A minibinder against the strand edge of a bacterial isomerase

The surface our binder covered was an exposed strand near the target's amino terminus, together with a neighbouring hydrophobic patch. The target was 1-(5-phosphoribosyl)-5-((5-phosphoribosylamino)methylideneamino)imidazole-4-carboxamide isomerase from Pseudomonadota, or possibly one domain of it. Both the structures and the binding outcomes drawn from them were computed, not measured.

The target sequence: MKNTAPTKVHLHKKSKILNIAFAHKSYQLPAEFLRVHSPSAEAQGYDQVVLVTGKMDVGIKELELSGNYGIRITFDDGHDTGIFTWNYLADLGENQKALWDTYLKKLEEENQSRDPHTQPLFFTPQSP

The starting binder, 67 residues long: MLSRKEEIKELIKFLKEYAKEKGYRFEEIGIDDGDYSNIRVYLFDDEDIIIIFFTDNMMEKAKKELQ

Modelled complex:
């Protein structure tokens, strides 16, 4: 499948929404949703998906085009290692509700929270 | 009766005027030697980043997307 670029990308920093318009369909992707589904190499090495928590207040600081195939998104928590291809962004948009519901279920099953202020007893270093 | 190259120049002029009117900074990305769909324009300030990708019917679509 060809990795077709959108016609417009619009980041609303205040509302923390990334609006992506393709030729026939557009998506509105919250920053938290993008953050927890970031295609980081350290998160995607095996069948295990690393559960990202505490990101309900995260925003997007910067967008950088990566060649002709996608964008690097810099989040305001310092995470900037993910390159979101156009196909991946479209897939996220098409499956947004199902992916979000799956994420919320995993949080509940792991007794974890979207709230950054419900911190456990351990400090886990985050790679930038 | 505009060529594709002339349509792109007109669209860039429109986007520059739009950016000036809205107070956006303007940045043109990519040197296109033959595929005009790879030229991209950034319009941005402290609250918004907008990236326009040039496609077929570019002038009409750009005006719609920015309204």
């Amino acid at each position: 499948m060809k990795n077709t670029a959108p016609t417009k990308v619009h980041l609303h920093k205040k509302s923390k929404i990334l609006n992506i318009a393709f030729a026939h369909k557009s998506y509105q992707l919250p920053a938290e949703f993008l953050r927890v589904h970031s295609p980081s190499a350290e998160a995607q090495g095996y069948d295990q998906v690393v559960l990202v928590t505490g990101k309900m207040d995260v925003g997007i600081k910067e967008l950088e085009l990566s060649g002709n195939y996608g964008i690097r998104i810099t989040f305001d928590d310092g995470h900037d290692t993910g390159i979101f291809t156009w196909n991946y962004l479209a897939d996220l948009g098409e499956n947004q509700k199902a992916l979000w519901d799956t994420y919320l279920k995993k949080l509940e099953e792991e007794n974890q929270s979207r709230d950054p202020h419900t911190q456990p007893l351990f400090f886990t270093p985050q790679s930038p | 009766m505009l060529s594709r190259k002339e349509e792109i120049k007109e669209l860039i002029k429109f986007l520059k005027e739009y950016a000036k009117e809205k107070g956006y900074r303007f940045e043109e990305i990519g040197i296109d030697d033959g595929d005009y769909s790879n030229i991209r324009v950034y319009l941005f300030d402290d609250e918004d980043i907008i990236i326009i990708f040039f496609t077929d019917n570019m002038m009409e679509k750009a005006k719609k997307e920015l309204q």

At the outset, the binder's third strand lay alongside that target strand. Binder Glu47, Ile49, Ile51 and Phe53 made backbone hydrogen bonds with target Lys13, Leu11, Val9 and Thr7, respectively. From the binder's second strand, Arg40 and Tyr42 rested against target Leu65.

1. Once F53M was introduced, the predicted interaction persisted about unaltered, and the starting design stayed. Methionine kept the backbone bond and still touched target Pro6, Val9 and Trp86, though it lost the ring's packing against Ala5, Thr7 and Leu65. Elsewhere, binder Lys61 gained a hydrogen bond to the backbone of target Ala23. A flexible hydrophobic side chain apparently covered enough of this patch.

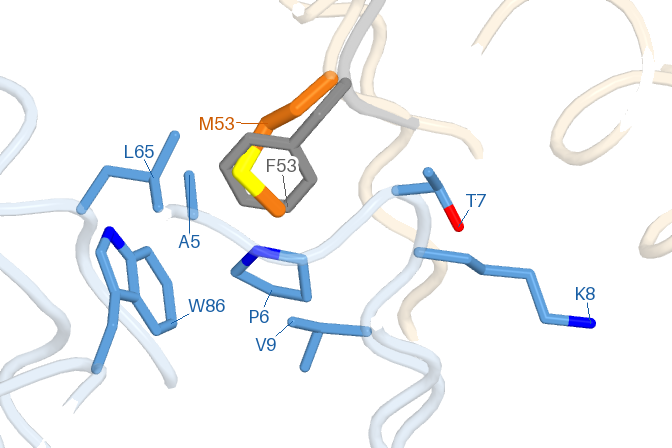
F53M near target Pro6, Val9 and Trp86, with the old side chain gray, the new one orange and target residues blue. Throughout, dashed lines are the polar contacts of just the one model drawn; the discussion ignores those that don't recur across predictions.

2. When R40H was put into the binder, predicted affinity roughly held, and the replacement was not kept. Histidine still leaned on target Leu65 but lacked arginine's hydrogen bond to target Asn68, which suggested that this bond contributed little.

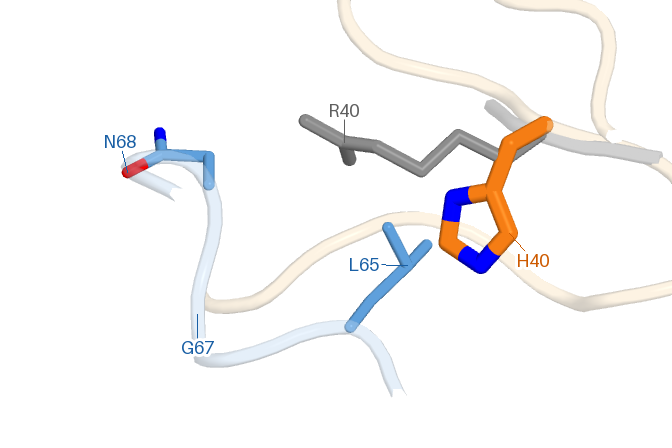
R40H beside target Leu65, Gly67 and Asn68.

3. Variant Y42F/E47R/K61Q behaved as an improved binder in the predictions and became the best design so far. Binder Phe42 stayed against target Leu65 without tyrosine's hydrogen bond, Arg47 kept the loop's backbone bond to target Lys13, and Gln61, in the second helix, just grazed target Thr7. Binder Ile51 lost contact with target Leu65. These contacts did not explain the gain, and no single replacement could be credited.

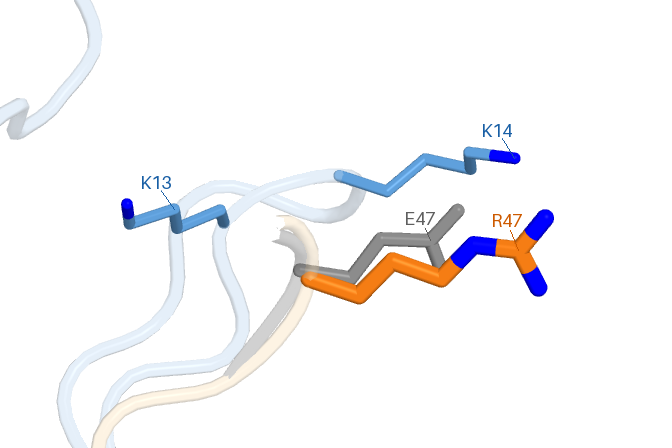
E47R beside target Lys13 and Lys14.

4. For I51S/F53M/E65D, the computed verdict was strongly affinity-reducing, and the variant was discarded. It could not be placed reliably on the target. Previously, binder Ile51 had covered target Val9, Phe53 had filled the hydrophobic patch, and Glu65 had bonded to target Thr7 and Lys8. Since F53M had been tolerated earlier, the small, polar serine was a plausible but unproven cause.

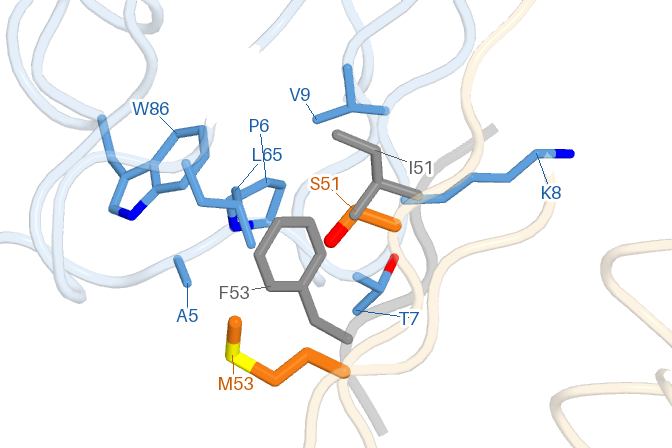
F53M and I51S, laid onto the earlier design's pose, near target Val9, Leu65 and Trp86.

5. With E65I applied, modelled binding was maintained, and the best design so far stood. This helix position lost its hydrogen bonds to target Thr7 and Lys8 but still lay against Lys8, while binder Ile49 and Ile51 reached target Glu62 and Leu63, respectively. The acidic group seemed dispensable.

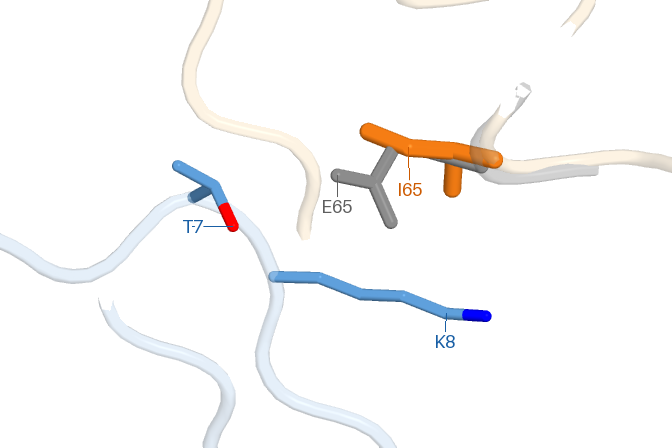
E65I beside target Thr7 and Lys8.

6. When I49R/F53R/E65M was introduced into the best design so far, predicted binding declined steeply, with no dependable arrangement of the complex, and nothing was kept. Binder Ile49 had nestled against target Leu11, Lys13 and Leu63, Phe53 against Val9 and Trp86, and Glu65 against Lys8. Burying charge is costly, so the arginines probably suited those largely nonpolar sites badly.

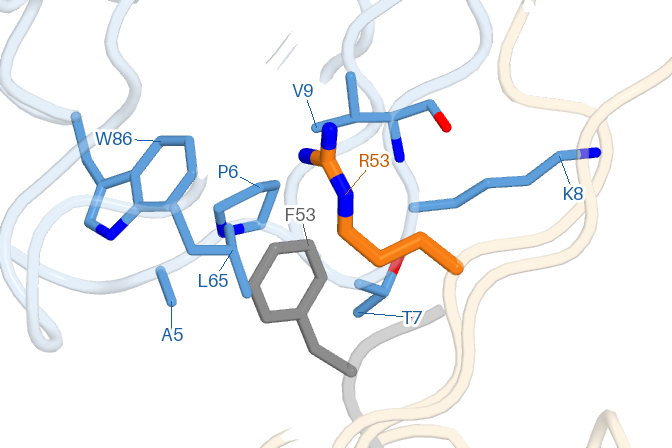
F53R, laid onto the earlier design's pose, near target Pro6, Val9 and Trp86.

7. Once D46Y/R47A/D48T was introduced, the computed interaction weakened greatly, and the variant was dropped. Binder position 46 still only brushed target Lys13, and Ala47 kept the backbone bond to it. Thr48, however, lost aspartate's hydrogen bond and packing with target His10. That was the clearest local loss, although removing the neighbouring charges may also have mattered.

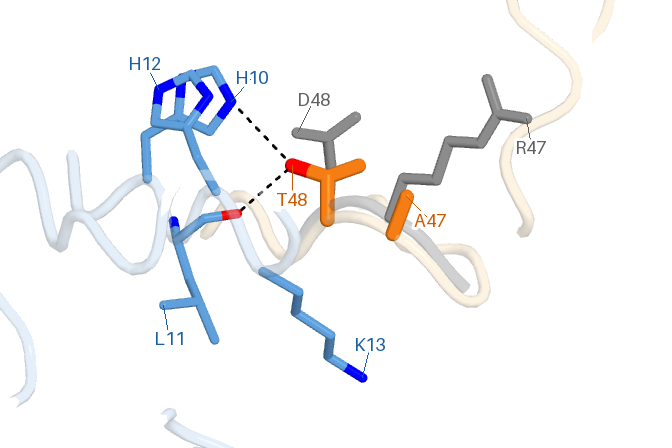
R47A and D48T along target His10, Leu11, His12 and Lys13.

8. When F42V/D45A/R47I went into the binder, predicted affinity fell, so these replacements were left behind. Binder Val42 no longer reached target Leu65, Ala45 lost a faint contact with Lys13, and Ile47 lay against Lys13 and Lys14 without the backbone bond. Binder Ile49 and Ile51 also lost some packing. New contacts from binder Ile29 and Asp48 apparently did not compensate.

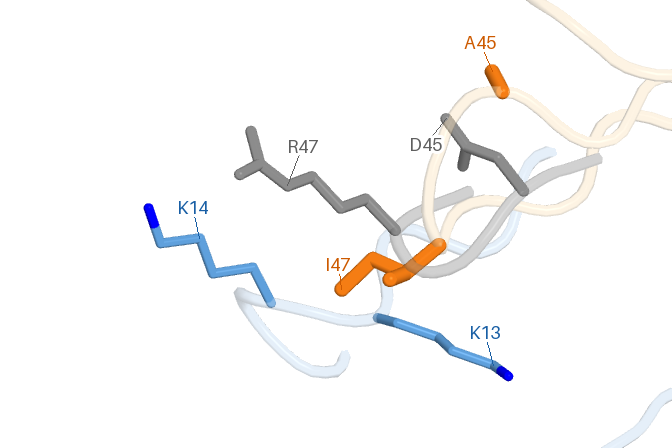
R47I and D45A near target Lys13 and Lys14.

9. Variant I50S/I51V/F53N was predicted to be a severely compromised binder and was set aside. No trustworthy complex emerged. Binder Ile50 had lain across target Lys8 and His10, while Ile51 and Phe53 had covered Val9. Shrinking all three side chains, and making two polar, probably removed too much of the packing around the paired strands.

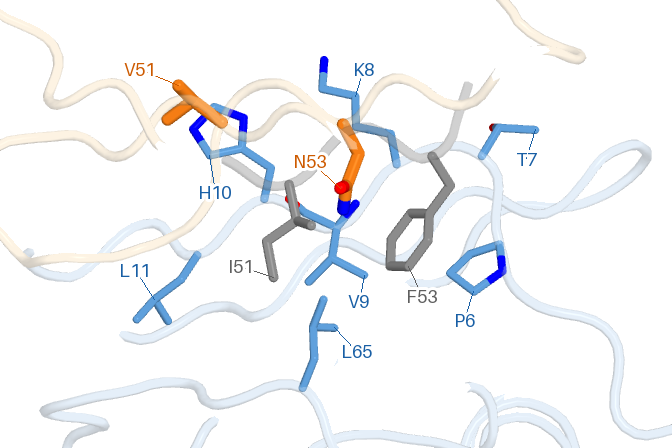
F53N and I51V, laid onto the earlier design's pose, near target Thr7, Val9 and Leu65.

10. For E65L, the prediction was essentially affinity-neutral, and glutamate stayed. Leucine gave up the hydrogen bond to target Thr7 but preserved the backbone bond and packing with Lys8, while binder Ile51 gained contact with target Leu63 and Leu65. Again, this helix position did not seem to need a charge.

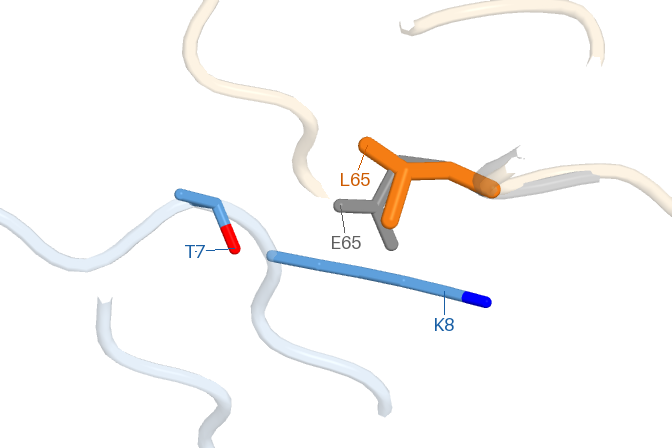
E65L beside target Thr7 and Lys8.

11. With D48E applied, predicted binding was enhanced, giving a new best design so far. At the start of the binder's third strand, glutamate kept the hydrogen bond to target His10 without aspartate's close packing, and binder Ile51 picked up target Leu63. The charge was unchanged, so the extra methylene perhaps let the carboxylate meet the histidine with better geometry.

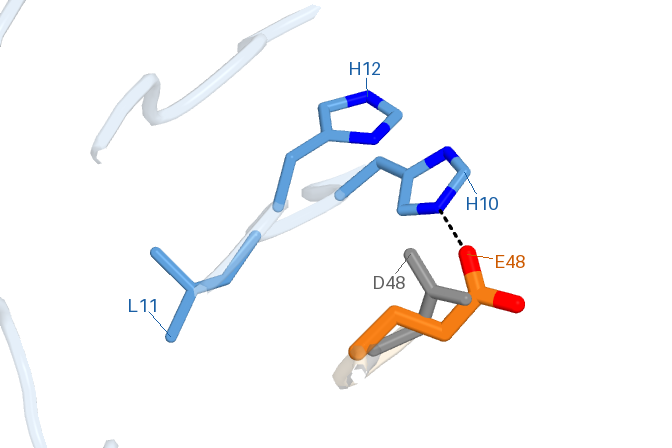
D48E beside target His10, Leu11 and His12.

12. When K9E/R47D/M59L was introduced into the best design so far, modelled binding declined, and the variant was not kept. Binder Asp47 retained the backbone bond to target Lys13 and added packing and a salt bridge with Lys14. Binder Glu48 also bonded to target His12, and Ile52 met Lys8. Neither helix replacement had a lasting target contact, so the interface did not explain the decline.

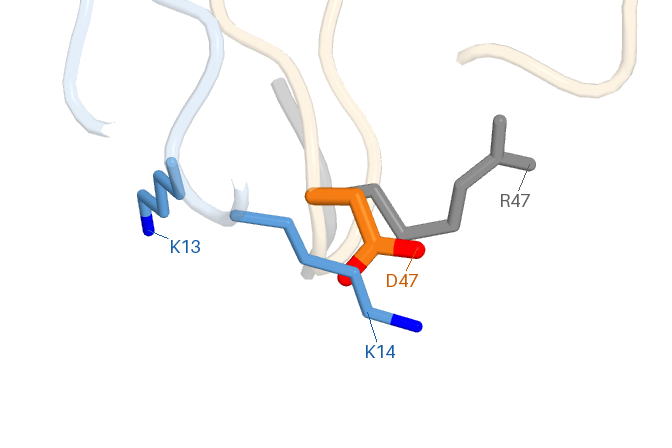
R47D beside target Lys13 and Lys14.

13. Once L11F/R47D/M59L was introduced, the predicted interaction weakened, and this variant was dropped too. Binder Phe11, in the first helix, and Leu59, in the second, stayed clear of the target. The same salt bridge and added contacts appeared. Suspicion fell on the shared R47D and M59L, but these two trials could not separate them.

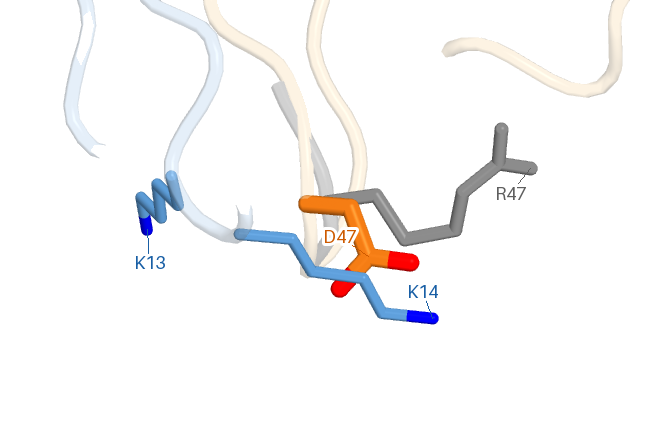
R47D with target Lys13 and Lys14.

14. When R47D alone was put into the binder, computed affinity fell, and arginine stayed. Aspartate again kept the backbone bond to target Lys13 and paired with Lys14. An exposed salt bridge may barely repay the cost of shedding water, and an acid beside binder Asp45, Asp46 and Glu48 might have strained the loop.

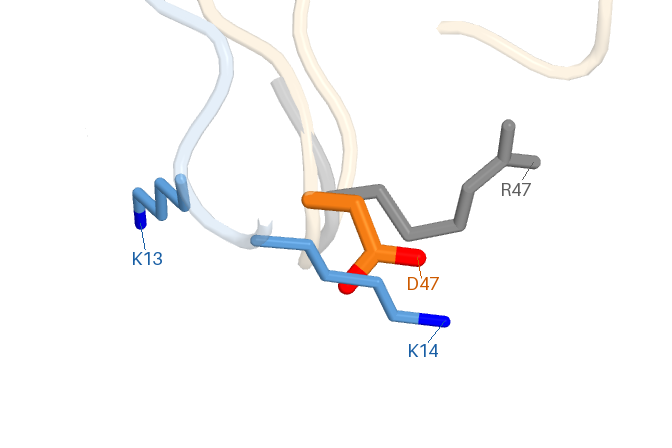
R47D next to target Lys13 and Lys14.

15. Variant F42D/E48A/I52V behaved as a much poorer binder in the predictions and was discarded. Binder Asp42 lost the packing on target Leu65, Ala48 lost the hydrogen bond to His10, and position 52 remained marginal. Binder Arg40 also let go of target Asn68, and Ile51 lost its packing on Val9 and Leu63. Giving up nonpolar cover and a polar anchor together probably caused the drop.

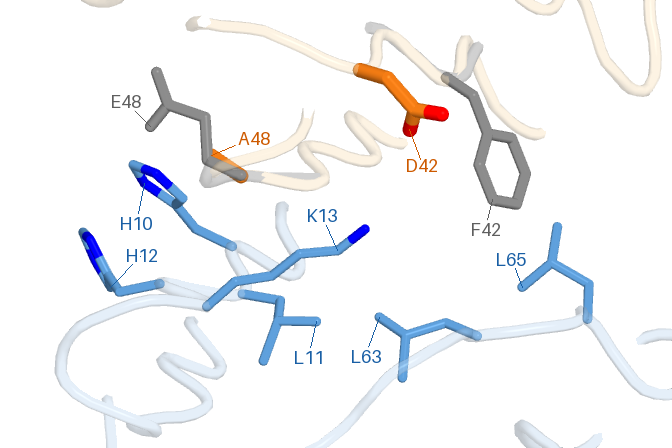
E48A and F42D near target His10, His12, Leu63 and Leu65.

16. For I8V/E28V/R47D, the computed verdict was affinity-enhancing, and all three replacements were kept. Binder Asp47 formed its salt bridge with target Lys14, and Glu48 bonded to His12, but both contacts had appeared in poorer variants. Binder positions 8 and 28, in the first helix and first strand, had no persistent target contact before or after. Since R47D alone had hurt, one or both valines presumably helped indirectly, perhaps through the binder's fold or charge.

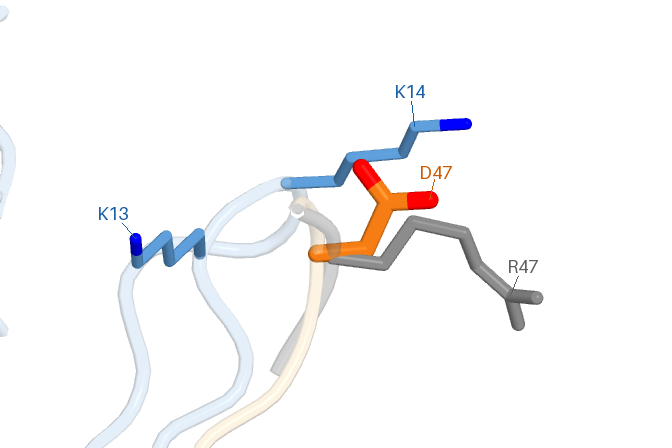
R47D alongside target Lys13 and Lys14.

That last variant was the best overall and was predicted to bind far better than the start. Relative to the starting design, it carried I8V/E28V/Y42F/E47D/D48E/K61Q.

The final sequence: MLSRKEEVKELIKFLKEYAKEKGYRFEVIGIDDGDYSNIRVFLFDDDEIIIIFFTDNMMEQAKKELQ

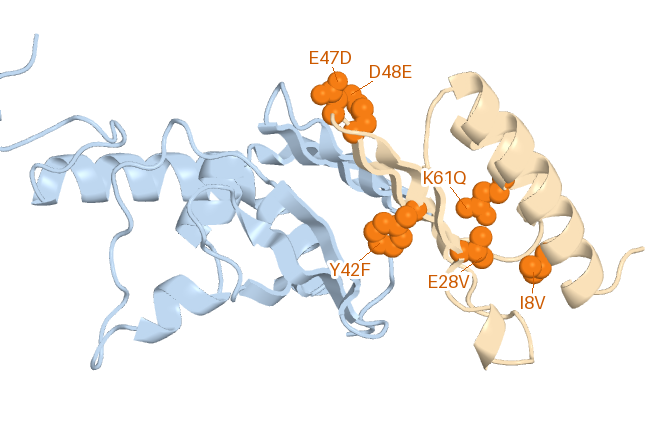
The whole final complex, with the target pale blue, the binder pale orange and the side chains that differ from the start as orange spheres.

So what did this target want? The predictions favored a binder strand paired with the target's edge and lined with large hydrophobic side chains: Ile49 against target Leu11 and Leu63, Ile50 across Lys8 and His10, Ile51 on Val9, and Phe53 by Trp86, where methionine also served. They favored an aromatic ring at binder position 42 over target Leu65, and an acid at position 48, preferably glutamate, facing target His10.

Binder position 40 tolerated histidine, and position 65 tolerated leucine or isoleucine. Position 47 depended on context: its backbone bond was present in every improved design, but a salt bridge there was no gain by itself. The changes to avoid, all tested only in combinations, were polar or charged replacements along the hydrophobic strand, loss of the ring at 42, and loss of the acid at 48.